The target is the small subunit of a bacterial acetolactate synthase: MRHIIAILLQNEAGALTRVAGLFSTRGYNIESLAVAPTDDPTVSRLTLVTKGSDQVIQQIVNQLNKLIDVVNVLDMTRGEHLERELVLLRLKLDPAHTDAVRGHVVRSGGRVLDPAADGFVVELTASEAEVNSFVAELGRRAELLEVVRSGALGISRSARPLRARPAPASA

The starting design is a 64-residue minibinder: GLSITEKLEIVIKEFESKGEKIISLNLFRVSDNIYKANIDVKYKDKDGKDRYKHVQIELKEDSQ

Structure prediction before any mutation:
């Protein structure tokens, strides 16, 4: 089963290594991982997408919460949440098909970022499934020269934002 | 063979061993056993000035 997990992590050397090491040592799956600083420069947010049983995911969450660098963890999978993934595609277009491709990009909710003759760059921000469909469809209409994906970002629809907090009591 | 998580850990450790700081990282699957990572890194040049680089790598999961 697919799980999407938000992790608040100290923005220090070694922190990301310890998270990656936890996964490698225990053989946990990573489907995608997106890491960037928050508005607090001392804290980064990770969005991890992984596949596993509920029991394995509970182990992952428990183990993450034990890491000194991890300030908070939220499994958003079963709660109401929003997901978005950014994709950038560089296309090689036949000039005869440029208008059709542009139309498809716009209808999908994307945009053309660079119509340059040496590469046609488009963008979409959508769900993972919509991004997958977009890449597949454009790959049938044009040659995909470059595919760049952010991985999924997730945010809970809960009224409580994910923030640094004291370590919780044991579950 | 090495899994994607093992290869990712090695890459992250290499940046850290050089004293380079990962600012952001995006790991995503391109095909069944091929992943790409886009990594923004802060480092010091030979004069000690902060510099930034964008690194894209491909990680191929070894068979099984």
């Amino acid at each position: 089963m697919r799980h999407i997990i938000a992790i608040l992590l100290q923005n220090e050397a070694g922190a990301l290594t310890r998270v990656a090491g936890l996964f490698s040592t225990r053989g946990y799956n990573i489907e995608s991982l997106a890491v960037a600083p928050t508005d607090d420069p001392t804290v980064s947010r990770l969005t991890l997408v992984t596949k596993g049983s509920d029991q394995v995911i509970q182990q992952i969450v428990n183990q993450l919460n034990k890491l000194i660098d991890v300030v908070n963890v939220l499994d958003m999978t079963r709660g109401e949440h929003l997901e978005r993934e950014l994709v950038l595609l560089r296309l090689k277009l036949d000039p005869a098909h440029t208008d059709a491709v542009r139309g498809h990009v716009v209808r999908s909710g994307g945009r053309v970022l660079d119509p340059a003759a040496d590469g046609f760059v488009v963008e979409l921000t959508a769900s993972e499934a919509e991004v997958n469909s977009f890449v597949a469809e454009l790959g049938r209409r044009a040659e995909l020269l470059e595919v760049v994906r952010s991985g999924a970002l997730g945010i809970s629809r809960s009224a409580r934002p994910l923030r640094a907090r004291p370590a919780p009591a044991s579950a | 063979g090495l899994s994607i998580t093992e290869k990712l850990e090695i890459v992250i450790k290499e940046f850290e061993s050089k004293g380079e700081k990962i600012i952001s990282l995006n790991l995503f699957r391109v095909s069944d056993n091929i992943y790409k990572a886009n990594i923004d890194v802060k480092y010091k040049d030979k004069d000690g000035k902060d510099r930034y680089k964008h690194v894209q790598i491909e990680l191929k999961e070894d068979s099984q």

The site combines a target helix carrying L16, T17, A20 and S24 with a target strand running from E31 to P37, plus nearby loops and the stretch from V147 to S150. The binder lays its first helix against the target helix and pairs its first strand with the target strand, through backbone hydrogen bonds from binder L25 and L27 to target V35 and L33.

All structures and outcomes here are computed, and none has been measured. Each design is compared with the current lead, initially the starting design. Changes always refer to binder residues.

## Design 1

What does N26Q do to the binder's first strand? It underperforms in silico. N26 hydrogen-bonds to the backbone of target S150, whereas glutamine only rests against that residue. The extra methylene probably puts the amide out of position, and N26 stays.

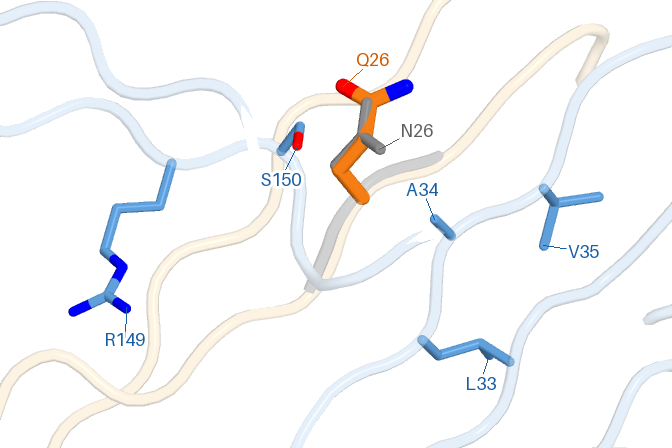
N26Q near target A34, R149 and S150, with the old side chain gray, the new one orange and target residues blue. In every panel, a dashed line is a polar contact in that particular model; the discussion ignores those that don't recur across predictions.

## Design 2

How does L8E+N38Q, in the first helix and second strand, fare? It comes out far behind in the prediction, with no reliable binding pose. In the lead, L8 only grazes target I30 and L33, and N38 grazes target V148 and R149. A charge replacing leucine may disturb hydrophobic packing, but the two changes cannot be separated. Neither is kept.

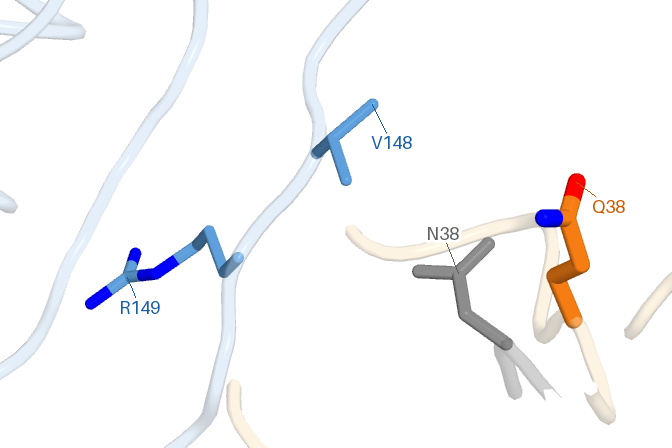
N38Q near target V148 and R149, with the variant laid onto the earlier design's pose.

## Design 3

What happens with E9H in the first helix? The design outperforms the start in silico and becomes the current lead. E9 lies against target A20 and G21 and hydrogen-bonds to target S24. Histidine gives up that bond and packs against all three, while binder Y35 gains contact with target E31. A flat, largely uncharged ring plausibly suits these small residues better than a carboxylate.

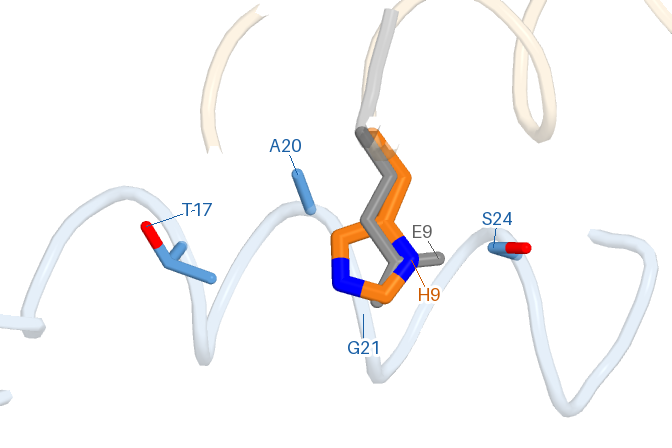
E9H beside target T17, A20, G21 and S24.

## Design 4

Does E6Q, on the same helix, matter? It is predicted to be tolerated, with no gain, so the lead stands. Both side chains touch target S24, suggesting that this contact needs no charge. Binder Y35 loses its hydrogen bond to the target I30 backbone at no evident cost.

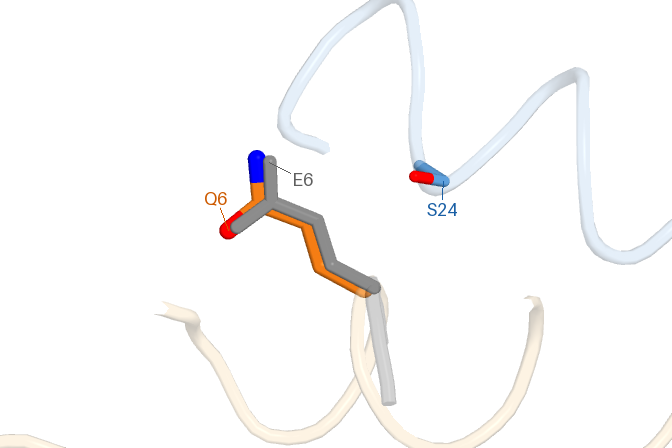
E6Q beside target S24.

## Design 5

What about S24T in the binder's first strand? This change is predicted to be advantageous and joins E9H in the current lead. Serine and threonine both sit against target A36, so the contacts do not explain the gain. Threonine's branched side chain favors strands and may steady this one.

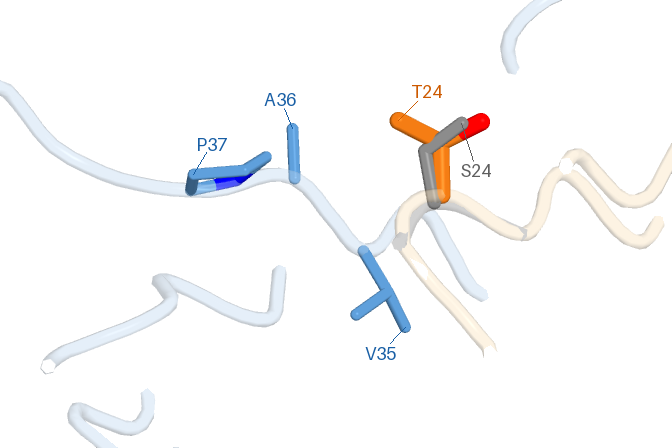
S24T near target V35, A36 and P37.

## Design 6

How does H9F compare with the lead? It comes out level in the prediction, and H9 stays. Phenylalanine keeps the contacts with target A20, G21 and S24 and adds target T17, while binder Y35 loses its bond to target I30. Histidine's nitrogens appear dispensable, since either ring covers the patch.

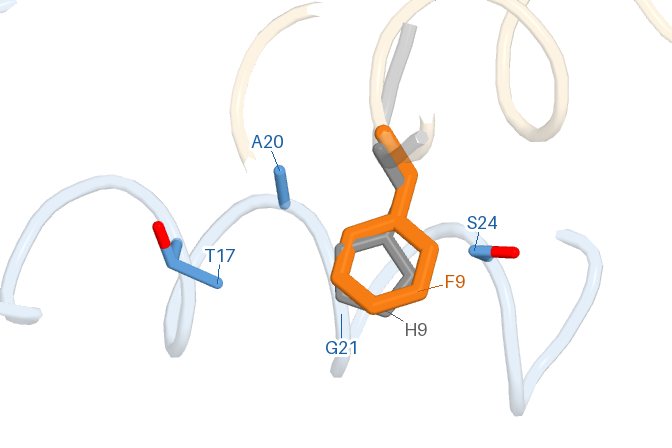
H9F beside target T17, A20, G21 and S24.

## Design 7

What does I12Q do in the first helix? The design is expected to be a much weaker binder and is dropped. Like isoleucine, glutamine contacts target L16 and T17, and it adds hydrogen bonds to the side chain and backbone of T17. Binder R29 also gains contacts with target I30 and E31, but binder H9 loses target A20, G21 and S24. The likely reading is that a polar amide fits this hydrophobic spot poorly and shifts the helix, at a cost the new bonds cannot repay.

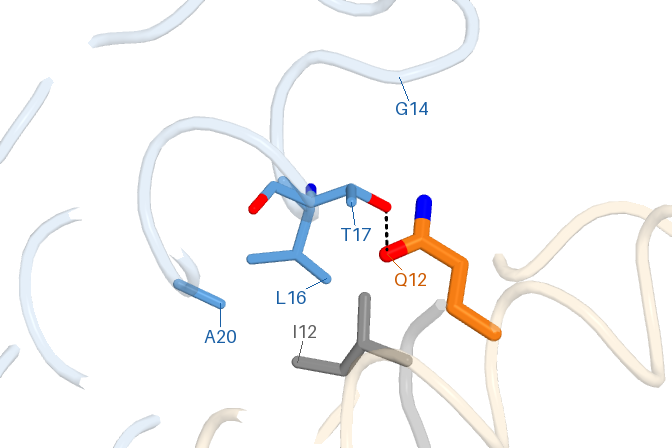
I12Q among target G14, L16, T17 and A20.

## Design 8

What follows from I22A in the first strand? It comes out behind in the prediction, so I22 remains. Isoleucine packs against target L16, which alanine scarcely reaches. New contacts from binder T5 to target F23 and S24, and from binder L27 to target L33, do not compensate. Target L16 seems to need a sizable hydrophobic partner here.

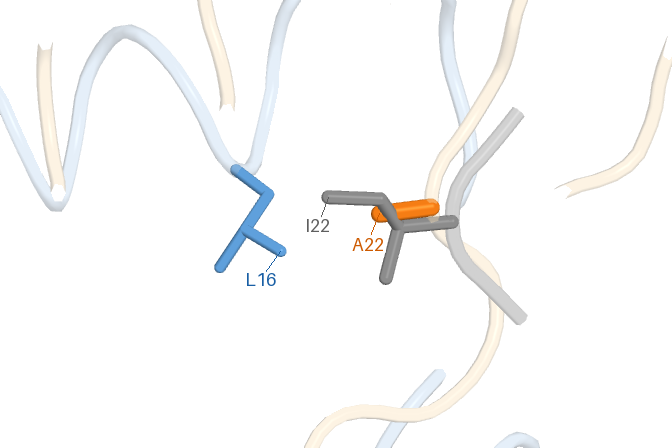
I22A beside target L16.

## Design 9

How does T5A+Y35F, in the first helix and second strand, fare? The pair outperforms the lead in silico, and both changes are carried forward. T5 touches target I30 in the previous lead; alanine touches both I30 and target F23, and binder E6 regains contact with target S24. F35 still lies against target E31 but lacks tyrosine's hydrogen bond to the target I30 backbone. Shedding hydroxyls may suit this partly hydrophobic area, and alanine favors helices, but neither change can be credited alone.

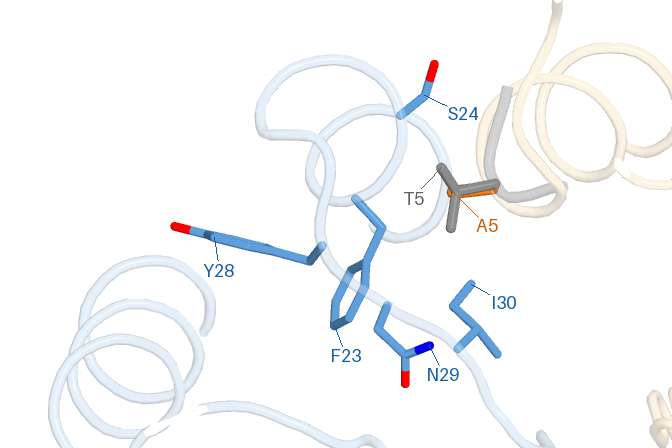
T5A near target F23, S24 and I30.

## Design 10

What is the effect of F28Y in the first strand? It is predicted to be tolerated without improving the lead, which keeps F28. Phenylalanine rests on target R149. Tyrosine also touches target V148 and hydrogen-bonds to the target V147 backbone, while binder H9 gains a bond to the target T17 backbone. These bonds may merely replace ones otherwise made with water.

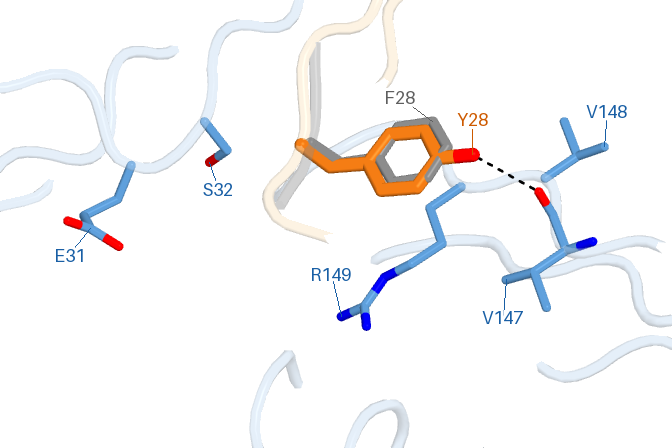
F28Y near target V147, V148 and R149.

## Design 11

And E16D+F28Y? This combination is predicted to be severely damaging and is discarded. No dependable pose emerges, so its contacts cannot be read. In the lead, binder E16 hydrogen-bonds to target T17 and the target G14 backbone, and F28 lies on target R149. Since F28Y alone is neutral, suspicion falls on E16D.

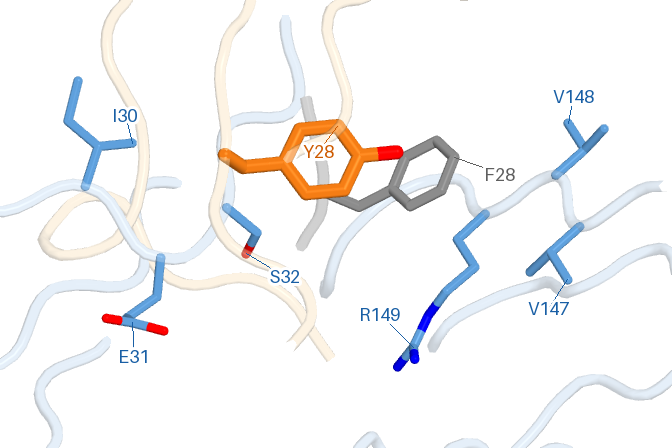
F28Y near target V147, V148 and R149, with the variant laid onto the earlier design's pose.

## Design 12

How does I12L fare? It performs on a par with the lead in silico, and I12 stays. Leucine preserves the packing against target L16 and T17. Binder L8 gains target A20, while binder K13 loses target T17 and binder E16 loses its bond to target G14. Together with I12Q, this suggests that hydrophobic character matters more at position 12 than exact branching.

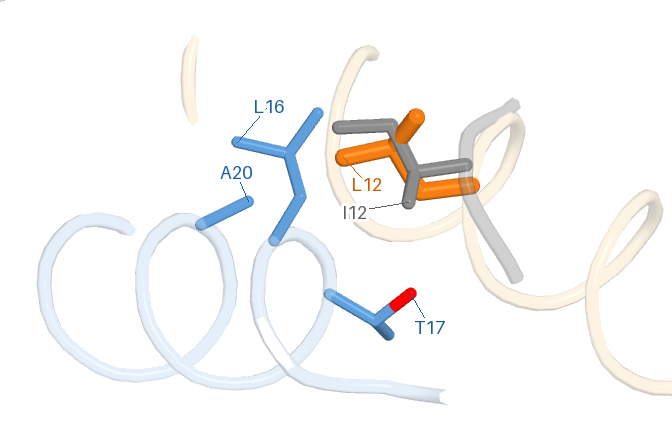
I12L beside target L16, T17 and A20.

## Design 13

What does E6Q do now that the lead includes S24T and T5A+Y35F? The prediction again shows no real difference, and E6 is retained. Glutamine touches target S24 just as glutamate does, reinforcing the inference that charge matters little here.

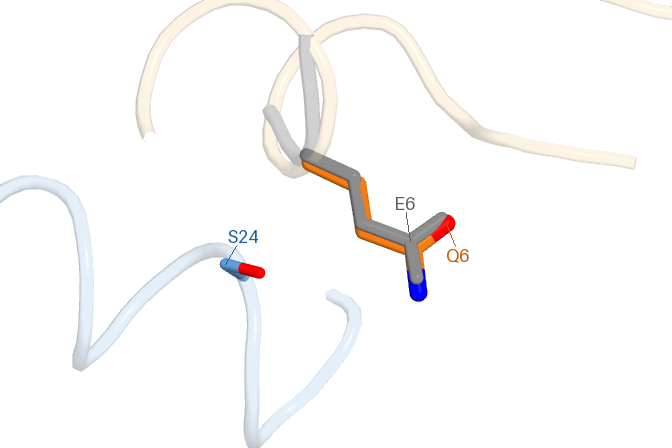
E6Q next to target S24.

## Design 14

What about K21N in the first strand? The design is expected to bind about as well as the lead, which keeps K21. Lysine hydrogen-bonds to target N11, while the shorter asparagine makes no lasting target contact. That bond probably contributes little, as is common for a flexible lysine exposed to water.

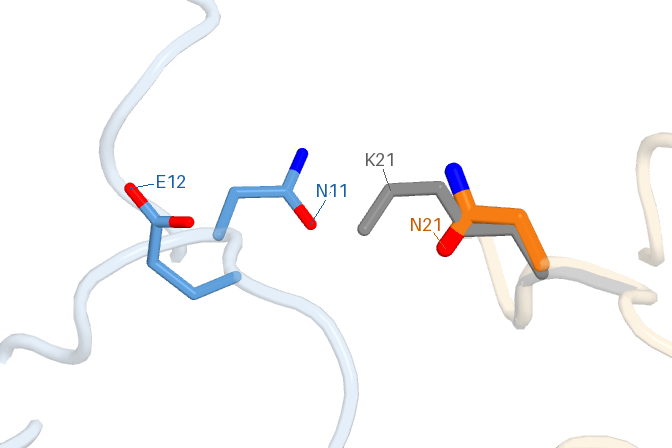
K21N near target N11 and E12.

## Design 15

How does E16D fare alone? It underperforms badly in silico and is not kept. The model again finds no convincing pose, so this change suffices to account for the result of E16D+F28Y. Aspartate retains the charge but is one methylene shorter, and it probably cannot reach target T17 and the G14 backbone as glutamate does. Its lower helix propensity may add to the cost.

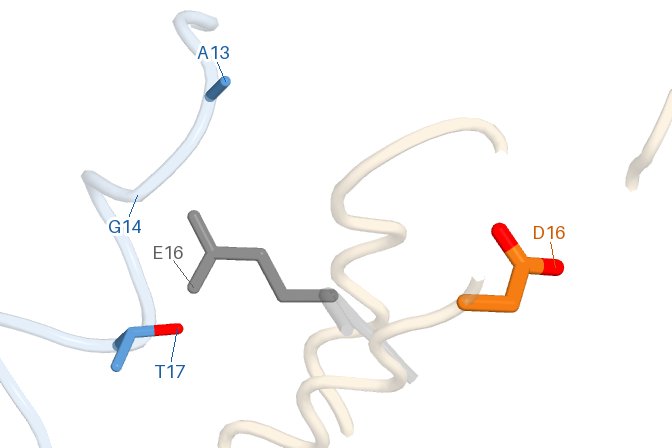
E16D near target A13, G14 and T17, with the variant laid onto the earlier design's pose.

## Design 16

What does H9F do in the current lead? It comes out neither ahead nor behind in the prediction, so histidine remains. Both rings now contact target T17, A20, G21 and S24, consistent with surface coverage being this position's main job.

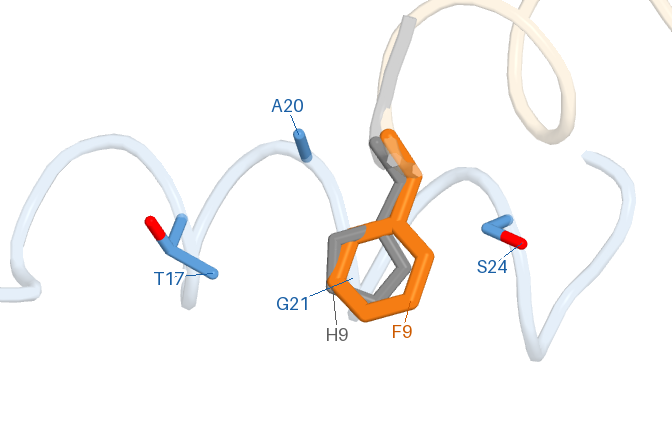
H9F against target T17, A20, G21 and S24.

## Design 17

What happens with N26L? The design is expected to be a weaker binder, and N26 stays. Leucine touches target S150 and adds target A34, but it cannot hydrogen-bond to the S150 backbone. Binder A5 also loses target I30. Both glutamine and leucine forfeit the S150 bond and fall behind, suggesting that asparagine's short, well-placed amide is what counts.

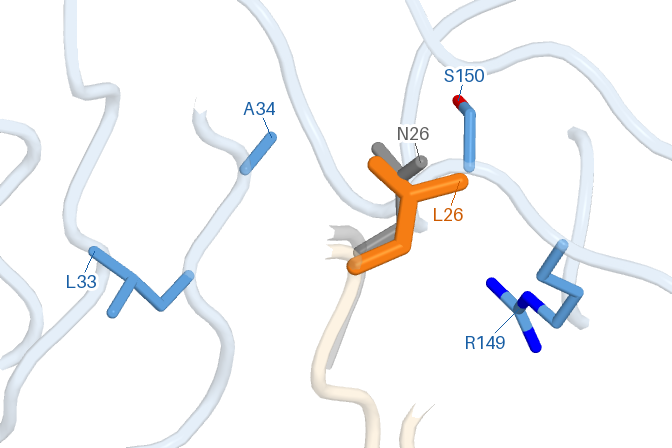
N26L near target A34, R149 and S150.

## Design 18

How does E6Q+F28Y fare? The pair is predicted to be tolerated but no better, leaving the lead unchanged. Q6 keeps glutamate's contact with target S24. Y28 keeps target R149 and again adds target V148 and the bond to the V147 backbone, while binder A5 loses target I30. These individually neutral changes stay neutral together.

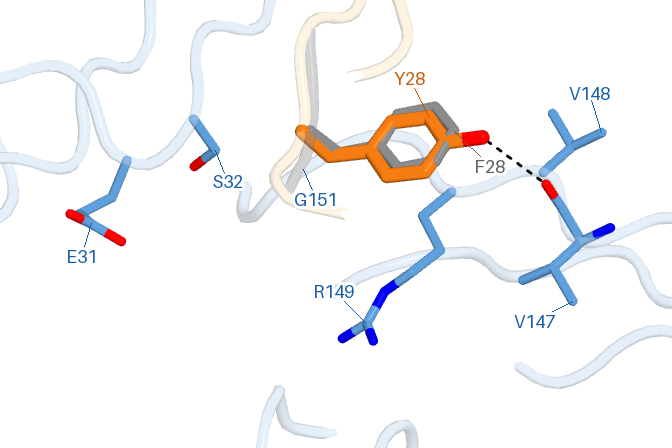
F28Y near target V147, V148 and R149.

## What this target wants

The best design carries T5A+E9H+S24T+Y35F and comes out far ahead of the start in the prediction, with a confidently modelled interface: GLSIAEKLHIVIKEFESKGEKIITLNLFRVSDNIFKANIDVKYKDKDGKDRYKHVQIELKEDSQ

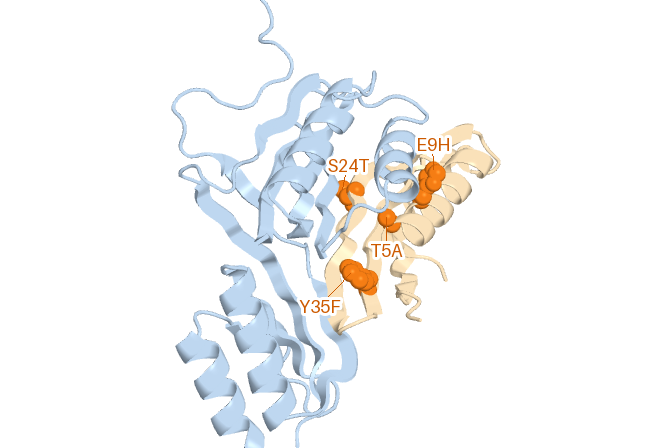
The final complex, with the target pale blue, the binder pale orange and side chains that differ from the start as orange spheres.

On the binder's helix, the predictions favor a ring at position 9, histidine or phenylalanine, across target A20, G21 and S24. They favor isoleucine or leucine at 12 against target L16 and T17, and glutamate at 16 to reach target G14 and T17.

On the first strand, they favor isoleucine at 22 against target L16, threonine over serine at 24, and asparagine at 26 for the target S150 backbone. Binder L25 and L27 supply the strand pairing, and R29 forms a salt bridge with target E31, though none of the three is varied here. A5 and F35 are favored as a pair, while positions 6, 21 and 28 accept the alternatives tried.

The predictions argue against glutamine at 12, shortening the side chain at 16 or 22, glutamine or leucine at 26, and L8E+N38Q. Extra hydrogen bonds alone bring no predicted gain in these designs; the target appears to favor close hydrophobic packing supported by a few precisely placed polar groups.